Q: What is the target, and where does the binder sit on it?

A: It is the C-terminal domain-containing protein of a TetR family transcriptional regulator from Nocardia, possibly just one domain. The binder, a nanobody, sits on a mostly helical surface. Structures and outcomes alike are computed here, and nothing is measured.

Q: The target sequence is: MGPTATRVGGERLAAVIEKITASRPAQQWLDALIGWWVNALETSSFRTGCPIVGAALAESEPGVQAAAGAVFADWHEKLGSAMETAGLPAEESASLASFVFSAMEGAIVQARAMKSTQPLVDAQQQLGVLFDHYLGAAK

The starting nanobody, numbered sequentially rather than by an antibody scheme, is: QVQLQESGGGLVQAGGSLRLSCAVSGITNGKYSVYWYRQAPGKQRELVAIIFFNGGTKYADSAKGRFTISRDNTKNTVYLQMDNLKPEDTAVYYCNADYNGDYYWGQGTQVTVSS

This is the structural model for those sequences.
């Protein structure tokens, strides 16, 4: 997988993030994102995860790793900007968006290895508490 | 194509009960969450209850202890059991499904609680 293929692979989730944040109230965004991954994992019988994680770990491919870094940055920006527009504090929006993807990617890695969506279910529950905190503070 | 059809609304006296149904068609494989919202005249639409894709549930404070959301997977239908109804529960109730990155609304069902 080259740098261009890595960037193209990232565009699928970027489009999903944009669709979700444009169409739903903010309190539904986390459920929608995690639910999307649950269905993707179950549909592939846990054979397919996030292709960007593989790209990020390609130590012999610095161009691929850099493209993966750019994809993560784009995802953080899209969700963080949506959170800010929804009324969450600007400083917390950037940090929260980064953390959401950190937790979600870790859950996907574990879900593949364990052949179970339970890590994503647990991530939804715990991140949901955090989301409700910030959404309550905003309004 | 995914479609949601609410039913079970109507007129009921305070203290009474109703069971709303949200029949989901067009989702044959995969998991989805269902949200019940309500909107009274002149008010913003508000969340009432959620049943998540994994079966977990969550309730708005106004619904806790009185309303129960449940799912029958064999009928692909989500229910909202509403007990001890109050006049302030009067609203149009909407179900909403979130599936695979897409977001669907039903047409709504009127619930009217008389004093």
């Amino acid at each position: 997988m080259g740098p261009t293929a890595t960037r193209v692979g990232g565009e699928r989730l970027a489009a999903v993030i944009e669709k979700i944040t444009a169409s739903r109230p903010a309190q539904q965004w986390l459920d929608a994102l995690i639910g999307w991954w649950v269905n993707a994992l179950e549909t592939s019988s846990f054979r397919t995860g996030c292709p960007i994680v593989g790209a990020a770990l390609a130590e012999s491919e610095p161009g691929v790793q850099a493209a993966a870094g750019a994809v993560f940055a784009d995802w953080h920006e899209k969700l963080g900007s949506a959170m800010e527009t929804a009324g969450l504090p600007a400083e917390e929006s950037a940090s929260l968006a980064s953390f959401v993807f950190s937790a979600m990617e870790g859950a996907i890695v574990q879900a593949r290895a364990m052949k179970s969506t339970q890590p994503l279910v647990d991530a939804q529950q715990q991140l949901g508490v955090l989301f409700d905190h910030y959404l309550g503070a905003a309004k | 194509q995914v479609q949601l059809q609410e039913s079970g609304g109507g007129l009921v006296q305070a203290g009474g009960s109703l069971r709303l149904s949200c029949a989901v068609s067009g989702i044959t494989n995969g998991k989805y969450s269902v949200y019940w919202y309500r909107q009274a005249p002149g008010k913003q639409r508000e969340l009432v209850a959620i049943i998540f894709f994994n079966g977990g549930t969550k309730y708005a404070d106004s619904a806790k202890g009185r309303f129960t959301i449940s799912r029958d997977n064999t009928k692909n239908t989500v229910y909202l059991q509403m007990d001890n109804l109050k006049p302030e529960d009067t609203a149009v109730y909407y179900c909403n499904a979130d599936y695979n990155g897409d977001y669907y609304w039903g047409q709504g069902t009127q619930v009217t609680v008389s004093s």

How do they meet?

A: The binder's CDR1 lies against target Gln28, Asp31, Asn39 and Glu42. CDR2 reaches target Ile34, Val38 and Val121, while CDR3 meets target Lys19, Ser23, Arg24 and Gln28. Each step swaps binder residues in the parent, meaning the best design so far.

Q: The first step is N100G+D102T, in CDR3. Asn100 grazes target Trp36 and Asn39, while Asp102 makes a salt bridge with target Lys19 and a backbone hydrogen bond to Arg24. How would you categorise it?

A: Strongly affinity-reducing, by prediction, so the parent stays. Gly100 only brushes Asn39, and Thr102 only brushes Lys19. Lost charge pairing and a floppier loop could both contribute, but the swaps cannot be separated.

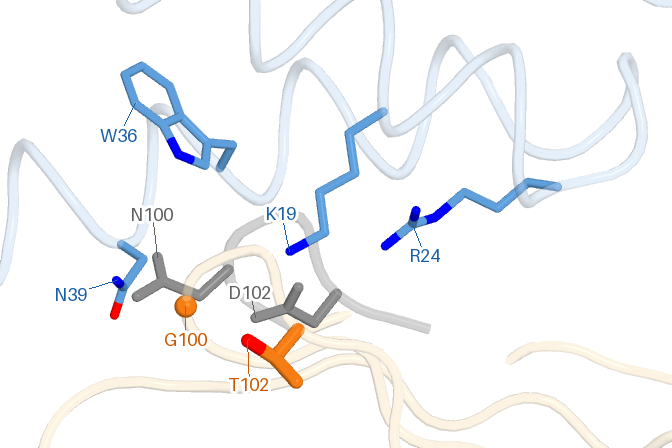
N100G+D102T near target Lys19, Arg24, Trp36 and Asn39, with old side chains gray, new ones orange and target residues blue. Only one of the repeated predictions is pictured each time, with dashes for its possible hydrogen bonds; the text goes by what most predictions agree on, which may be fewer bonds.

Q: In CDR3, Gly101 hydrogen-bonds through its backbone to target Arg24. Tyr103 rests on target Ser23, Arg24 and Gln28, hydrogen-bonding to the last. Should G101S+Y103V worry me?

A: No, predicted binding is about the same, and the parent stays. Ser101 keeps the backbone bond, and Val103 still touches Ser23 and Arg24. Binder Asp98 picks up a hydrogen bond to Gln28, perhaps covering for the tyrosine.

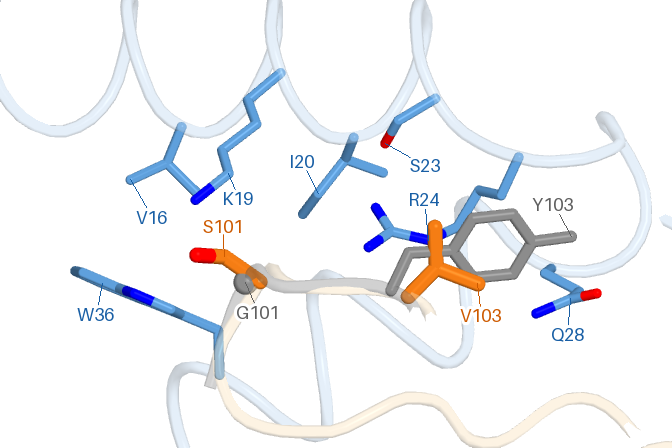
G101S+Y103V with target Ser23, Arg24 and Gln28.

Q: CDR3's Asp98 forms a salt bridge with target Arg24 and touches Ala32, near the like charge of target Asp31. Should I prioritize D98Y?

A: No, predicted binding falls sharply, and the swap is dropped. No reliable bound arrangement emerges. Plausibly, a bulky neutral ring cannot replace the acid that pairs with Arg24.

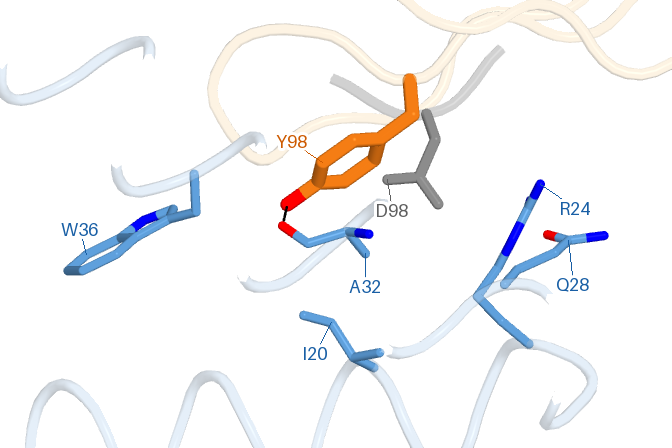
D98Y with target Arg24, Gln28 and Ala32.

Q: Next door, Tyr99 only skims target Asn39. Does Y99V improve the binder?

A: It appears not; modelled binding worsens, so Tyr99 stays. Val99 has no lasting target contact, and the backbone bonds from binder Lys31 to target Asn39 and binder Asp102 to target Arg24 disappear. The tyrosine's faint contact hardly explains this; it may support the loop's shape.

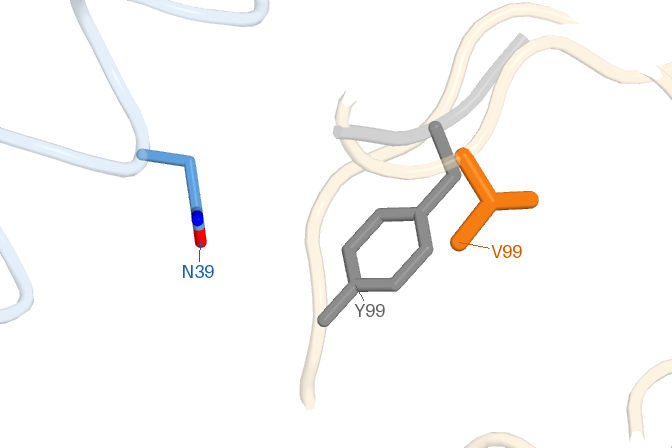
Y99V with target Asn39.

Q: Ser33 in CDR1 hydrogen-bonds to target Asp31. After S33H, does binding go down?

A: Yes, it is predicted to go down, and Ser33 stays. His33 presses against Asp31 and bonds to its backbone, while binder Tyr35 loses its own hydrogen bond to that aspartate. The ring may crowd a spot better suited to serine.

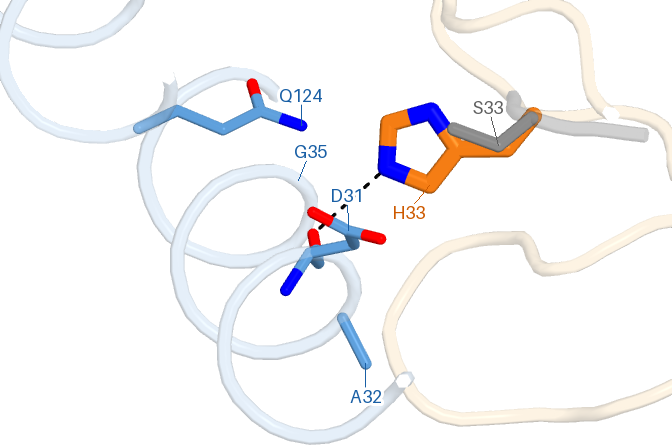
S33H with target Asp31, Ala32 and Gly35.

Q: CDR1's Lys31 has a salt bridge with target Glu42 and a backbone bond to Asn39. Tyr103 still lies on target Ser23, Arg24 and Gln28. Briefly, what is the expected effect of K31L+Y103Q?

A: It is expected to enhance binding, and this becomes the parent. Leu31 keeps the backbone bond and nestles against Asn39 and Glu42, while Gln103 rests on Arg24. Binder Phe53 gains contact with target Val121, though binder Ser33 and Tyr35 lose their bonds to Asp31. Leucine's packing may outweigh a possibly exposed salt bridge, but neither swap can take the credit alone.

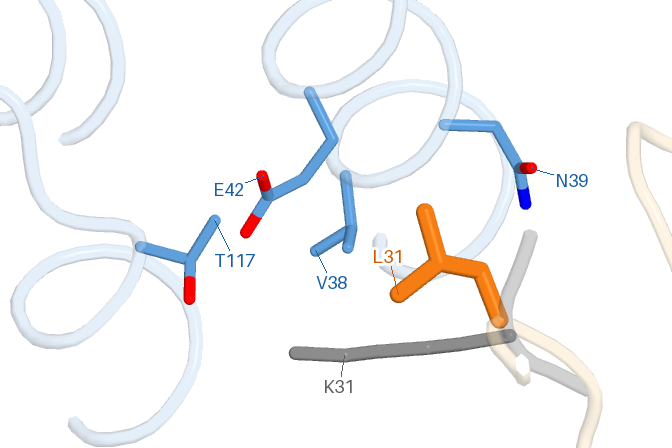
K31L with target Val38, Asn39 and Glu42.

Q: Asn54 in CDR2 touches target Val121. Which category does N54Y fall into?

A: Affinity-enhancing in the predictions, so it is carried forward. Tyr54 covers both Val121 and Gln125 of the target. Binder Leu31 now reaches target Val38, and binder Ser33 and Tyr35 regain their bonds to Asp31. The broad ring probably covers more of the helix and helps seat the whole binder.

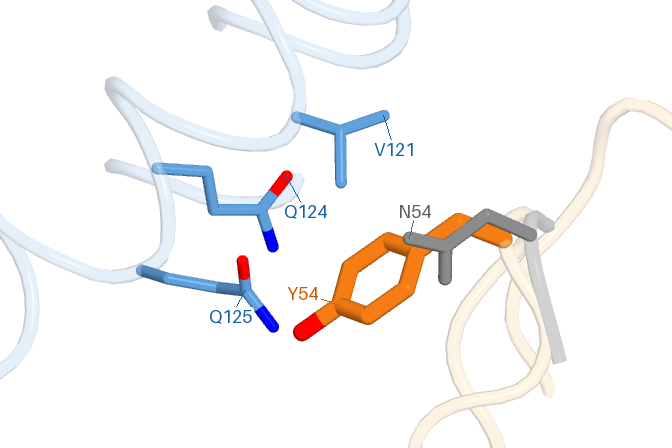
N54Y with target Val121, Gln124 and Gln125.

Q: CDR2's Phe53 lies on target Ile34, Gly35, Val38 and Val121. Asp98 pairs with target Arg24 and touches Ala32, still close to Asp31. Is F53W+D98E cause for concern?

A: No, it should enhance binding according to the predictions, and both swaps enter the parent. Trp53 contacts target Ile34, Val38, Thr117, Leu120 and Val121, and hydrogen-bonds to Gln124. Glu98 keeps the salt bridge, bonds to target Gln28 and no longer has a close charge conflict with Asp31. A fuller hydrophobic patch and a better-placed acid could each help; their shares are unknown.

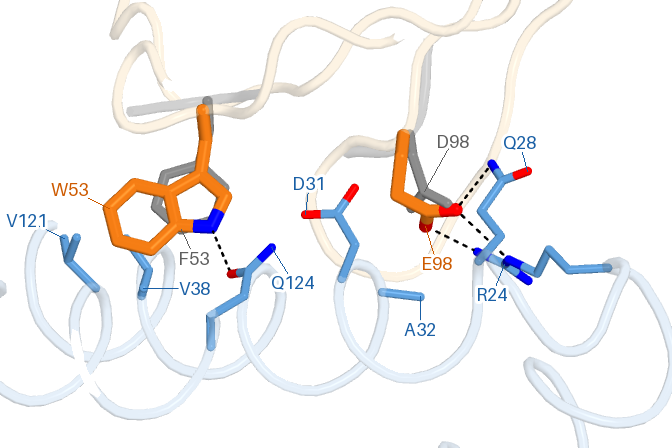
F53W+D98E with target Arg24, Gln28, Asp31, Val38, Val121 and Gln124.

Q: Trp53 now occupies that patch, and Asn100 leans on target Asn39. Does W53Q+N100T deserve priority?

A: No, predicted binding falls, and the parent stays. Gln53 merely grazes target Ile34 and Gln124, and binder Asn29 and Leu31 lose their bonds to Asn39. Since Thr100 still touches Asn39, the vacated hydrophobic patch is the likelier cause, though it is not isolated.

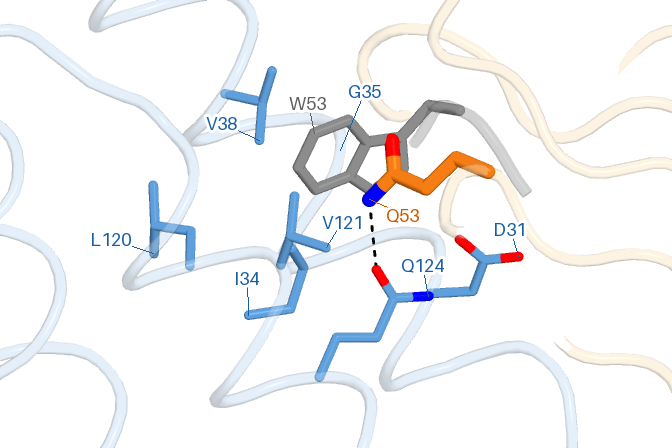
W53Q with target Ile34, Val38, Leu120, Val121 and Gln124.

Q: Ser33 bonds to target Asp31, and Asp102 pairs with target Lys19. Is the binder improved by S33K+D102E?

A: It appears not; computed binding is far worse, and both swaps are discarded. The complex has no dependable pose, so there are no new contacts to interpret. Glu102 preserves the charge, which casts suspicion on the long lysine, without proving it responsible.

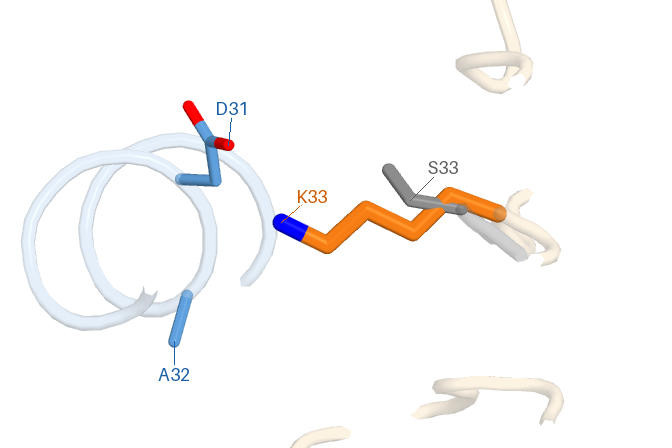
S33K with target Asp31 and Ala32.

Q: S33R alone replaces the same serine and its bond to target Asp31. Does binding drop?

A: Yes, steeply in the predictions, so Ser33 remains. Arg33 lies against target Asp31 and Ala32 and bonds to the aspartate's backbone, without forming a salt bridge. Binder Tyr35 loses its bond to Asp31, and Leu31 its bond to Asn39. As with histidine, bulk seems to disturb the neighbors, and an opposite charge does not compensate.

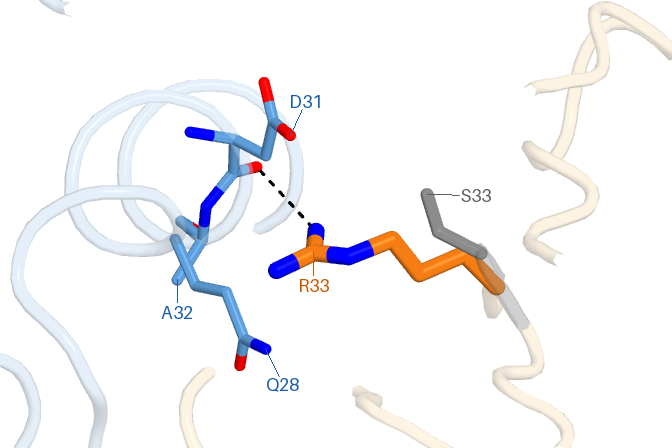
S33R with target Gln28, Asp31 and Ala32.

Q: Glu98 pairs with target Arg24, bonds to Gln28 and touches Ala32. In short, what should I expect from E98R?

A: It is expected to diminish binding greatly, and Glu98 stays. No trustworthy pose is found. The reversal would put a positive charge beside Arg24, probably turning attraction into repulsion.

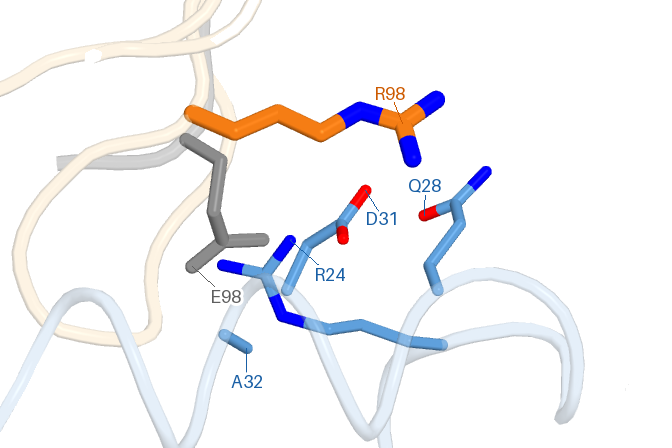
E98R with target Arg24, Gln28, Asp31 and Ala32.

Q: Phe52 in CDR2 rests against target Asp31. How do you classify F52Y?

A: Roughly affinity-neutral, as modelled, so the parent is unchanged. Tyr52 rests on Asp31 too. The ring apparently does the same job, and the added hydroxyl finds no steady partner.

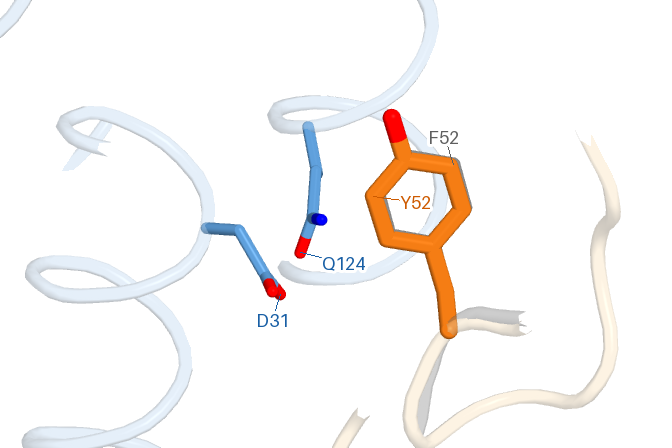
F52Y with target Asp31 and Gln124.

Q: Ser33 and Tyr35 of CDR1 both hydrogen-bond to target Asp31, and Tyr35 also lies against it and Gln28. Should I be wary of S33G+Y35F?

A: Yes, binding is predicted to worsen greatly, and the swaps are dropped. Gly33 makes no steady contact, and Phe35 only brushes Gln28 and Asp31. Removing the hydroxyls probably leaves the aspartate's charge poorly satisfied at the interface, though their separate costs are unknown.

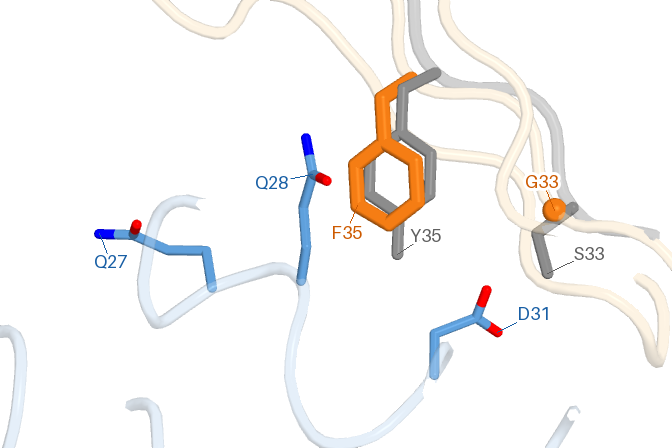
S33G+Y35F with target Gln27, Gln28 and Asp31.

Q: In CDR3, Asn96 bonds to target Gln28, and Asp102 has its salt bridge with target Lys19. Should N96P+D102N be a priority?

A: There is no particular reason; predicted binding is about level, and the parent stays. Pro96 loses touch with the target, but binder Gln103 gains a bond to Gln28, and Asn102 hydrogen-bonds to Lys19. A neutral polar partner may therefore be enough for that lysine.

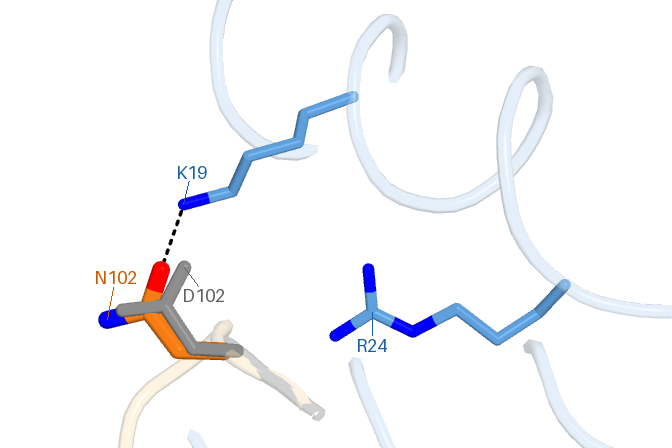
D102N with target Lys19 and Arg24.

Q: Gln103 rests on target Arg24 and, in this parent, bonds to the backbone of Ser23. Is Q103M an improvement?

A: It appears not; computed binding hardly changes, and Gln103 is kept. Met103 gives up the hydrogen bond but still lies along Arg24. That packing, shared by every residue tried here, may be the position's main job.

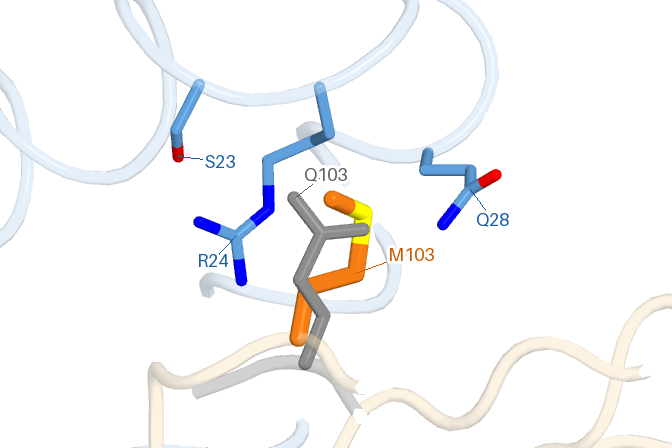
Q103M with target Ser23, Arg24 and Gln28.

Q: Tyr54 covers target Val121, Gln124 and Gln125, while Glu98 engages target Arg24, Gln28 and Ala32. With Y54T+E98Y, does binding go down?

A: Yes, it is predicted to go far down, so the parent stays. Thr54 touches only Val121. Tyr98 lies against target Ile20, Arg24 and Ala32, with neither the salt bridge nor the bond to Gln28. Both swaps may hurt, given the earlier results with N54Y and D98Y.

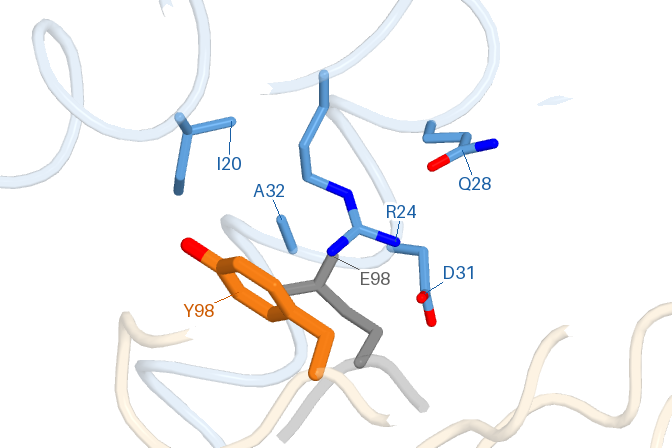
E98Y with target Ile20, Arg24, Gln28 and Ala32.

Q: Which design is best overall?

A: The one carrying K31L+F53W+N54Y+D98E+Y103Q. Its predicted binding is far better than the start's, and its interface is modelled with confidence.

Its sequence is: QVQLQESGGGLVQAGGSLRLSCAVSGITNGLYSVYWYRQAPGKQRELVAIIFWYGGTKYADSAKGRFTISRDNTKNTVYLQMDNLKPEDTAVYYCNAEYNGDQYWGQGTQVTVSS

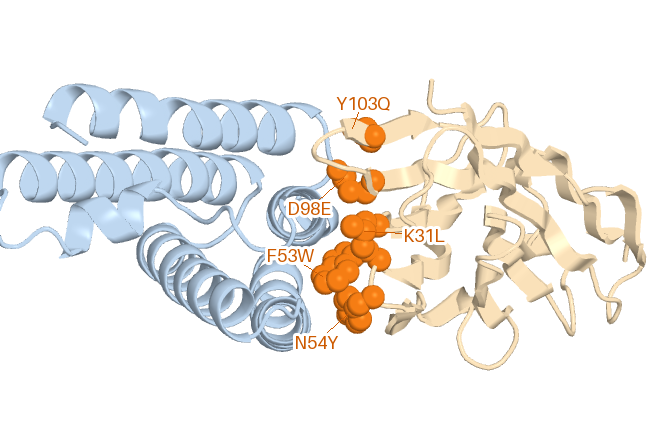
The whole final complex, with the target pale blue, the binder pale orange and side chains that differ from the start as orange spheres.

Q: What does this target want from a binder?

A: The predictions favor large aromatics in CDR2: Trp53 on the hydrophobic patch around target Ile34, Val38, Leu120 and Val121, and Tyr54 along target Val121, Gln124 and Gln125. They favor an acid at binder position 98 facing target Arg24, with glutamate in the best design. Target Asp31 seems best served by the hydroxyls of the binder's small Ser33 and its Tyr35. Binder Leu31 suits the surface around target Val38, Asn39 and Glu42, although it arrives with another swap, and Tyr99 is worth keeping.

Binder positions 52 and 103 look more forgiving, as does 102 when it keeps a polar bond to target Lys19. The predictions argue against bulky or basic residues at binder position 33, tyrosine or arginine at 98, shrinking the rings at 53 and 54, and stripping away the hydroxyls that meet target Asp31.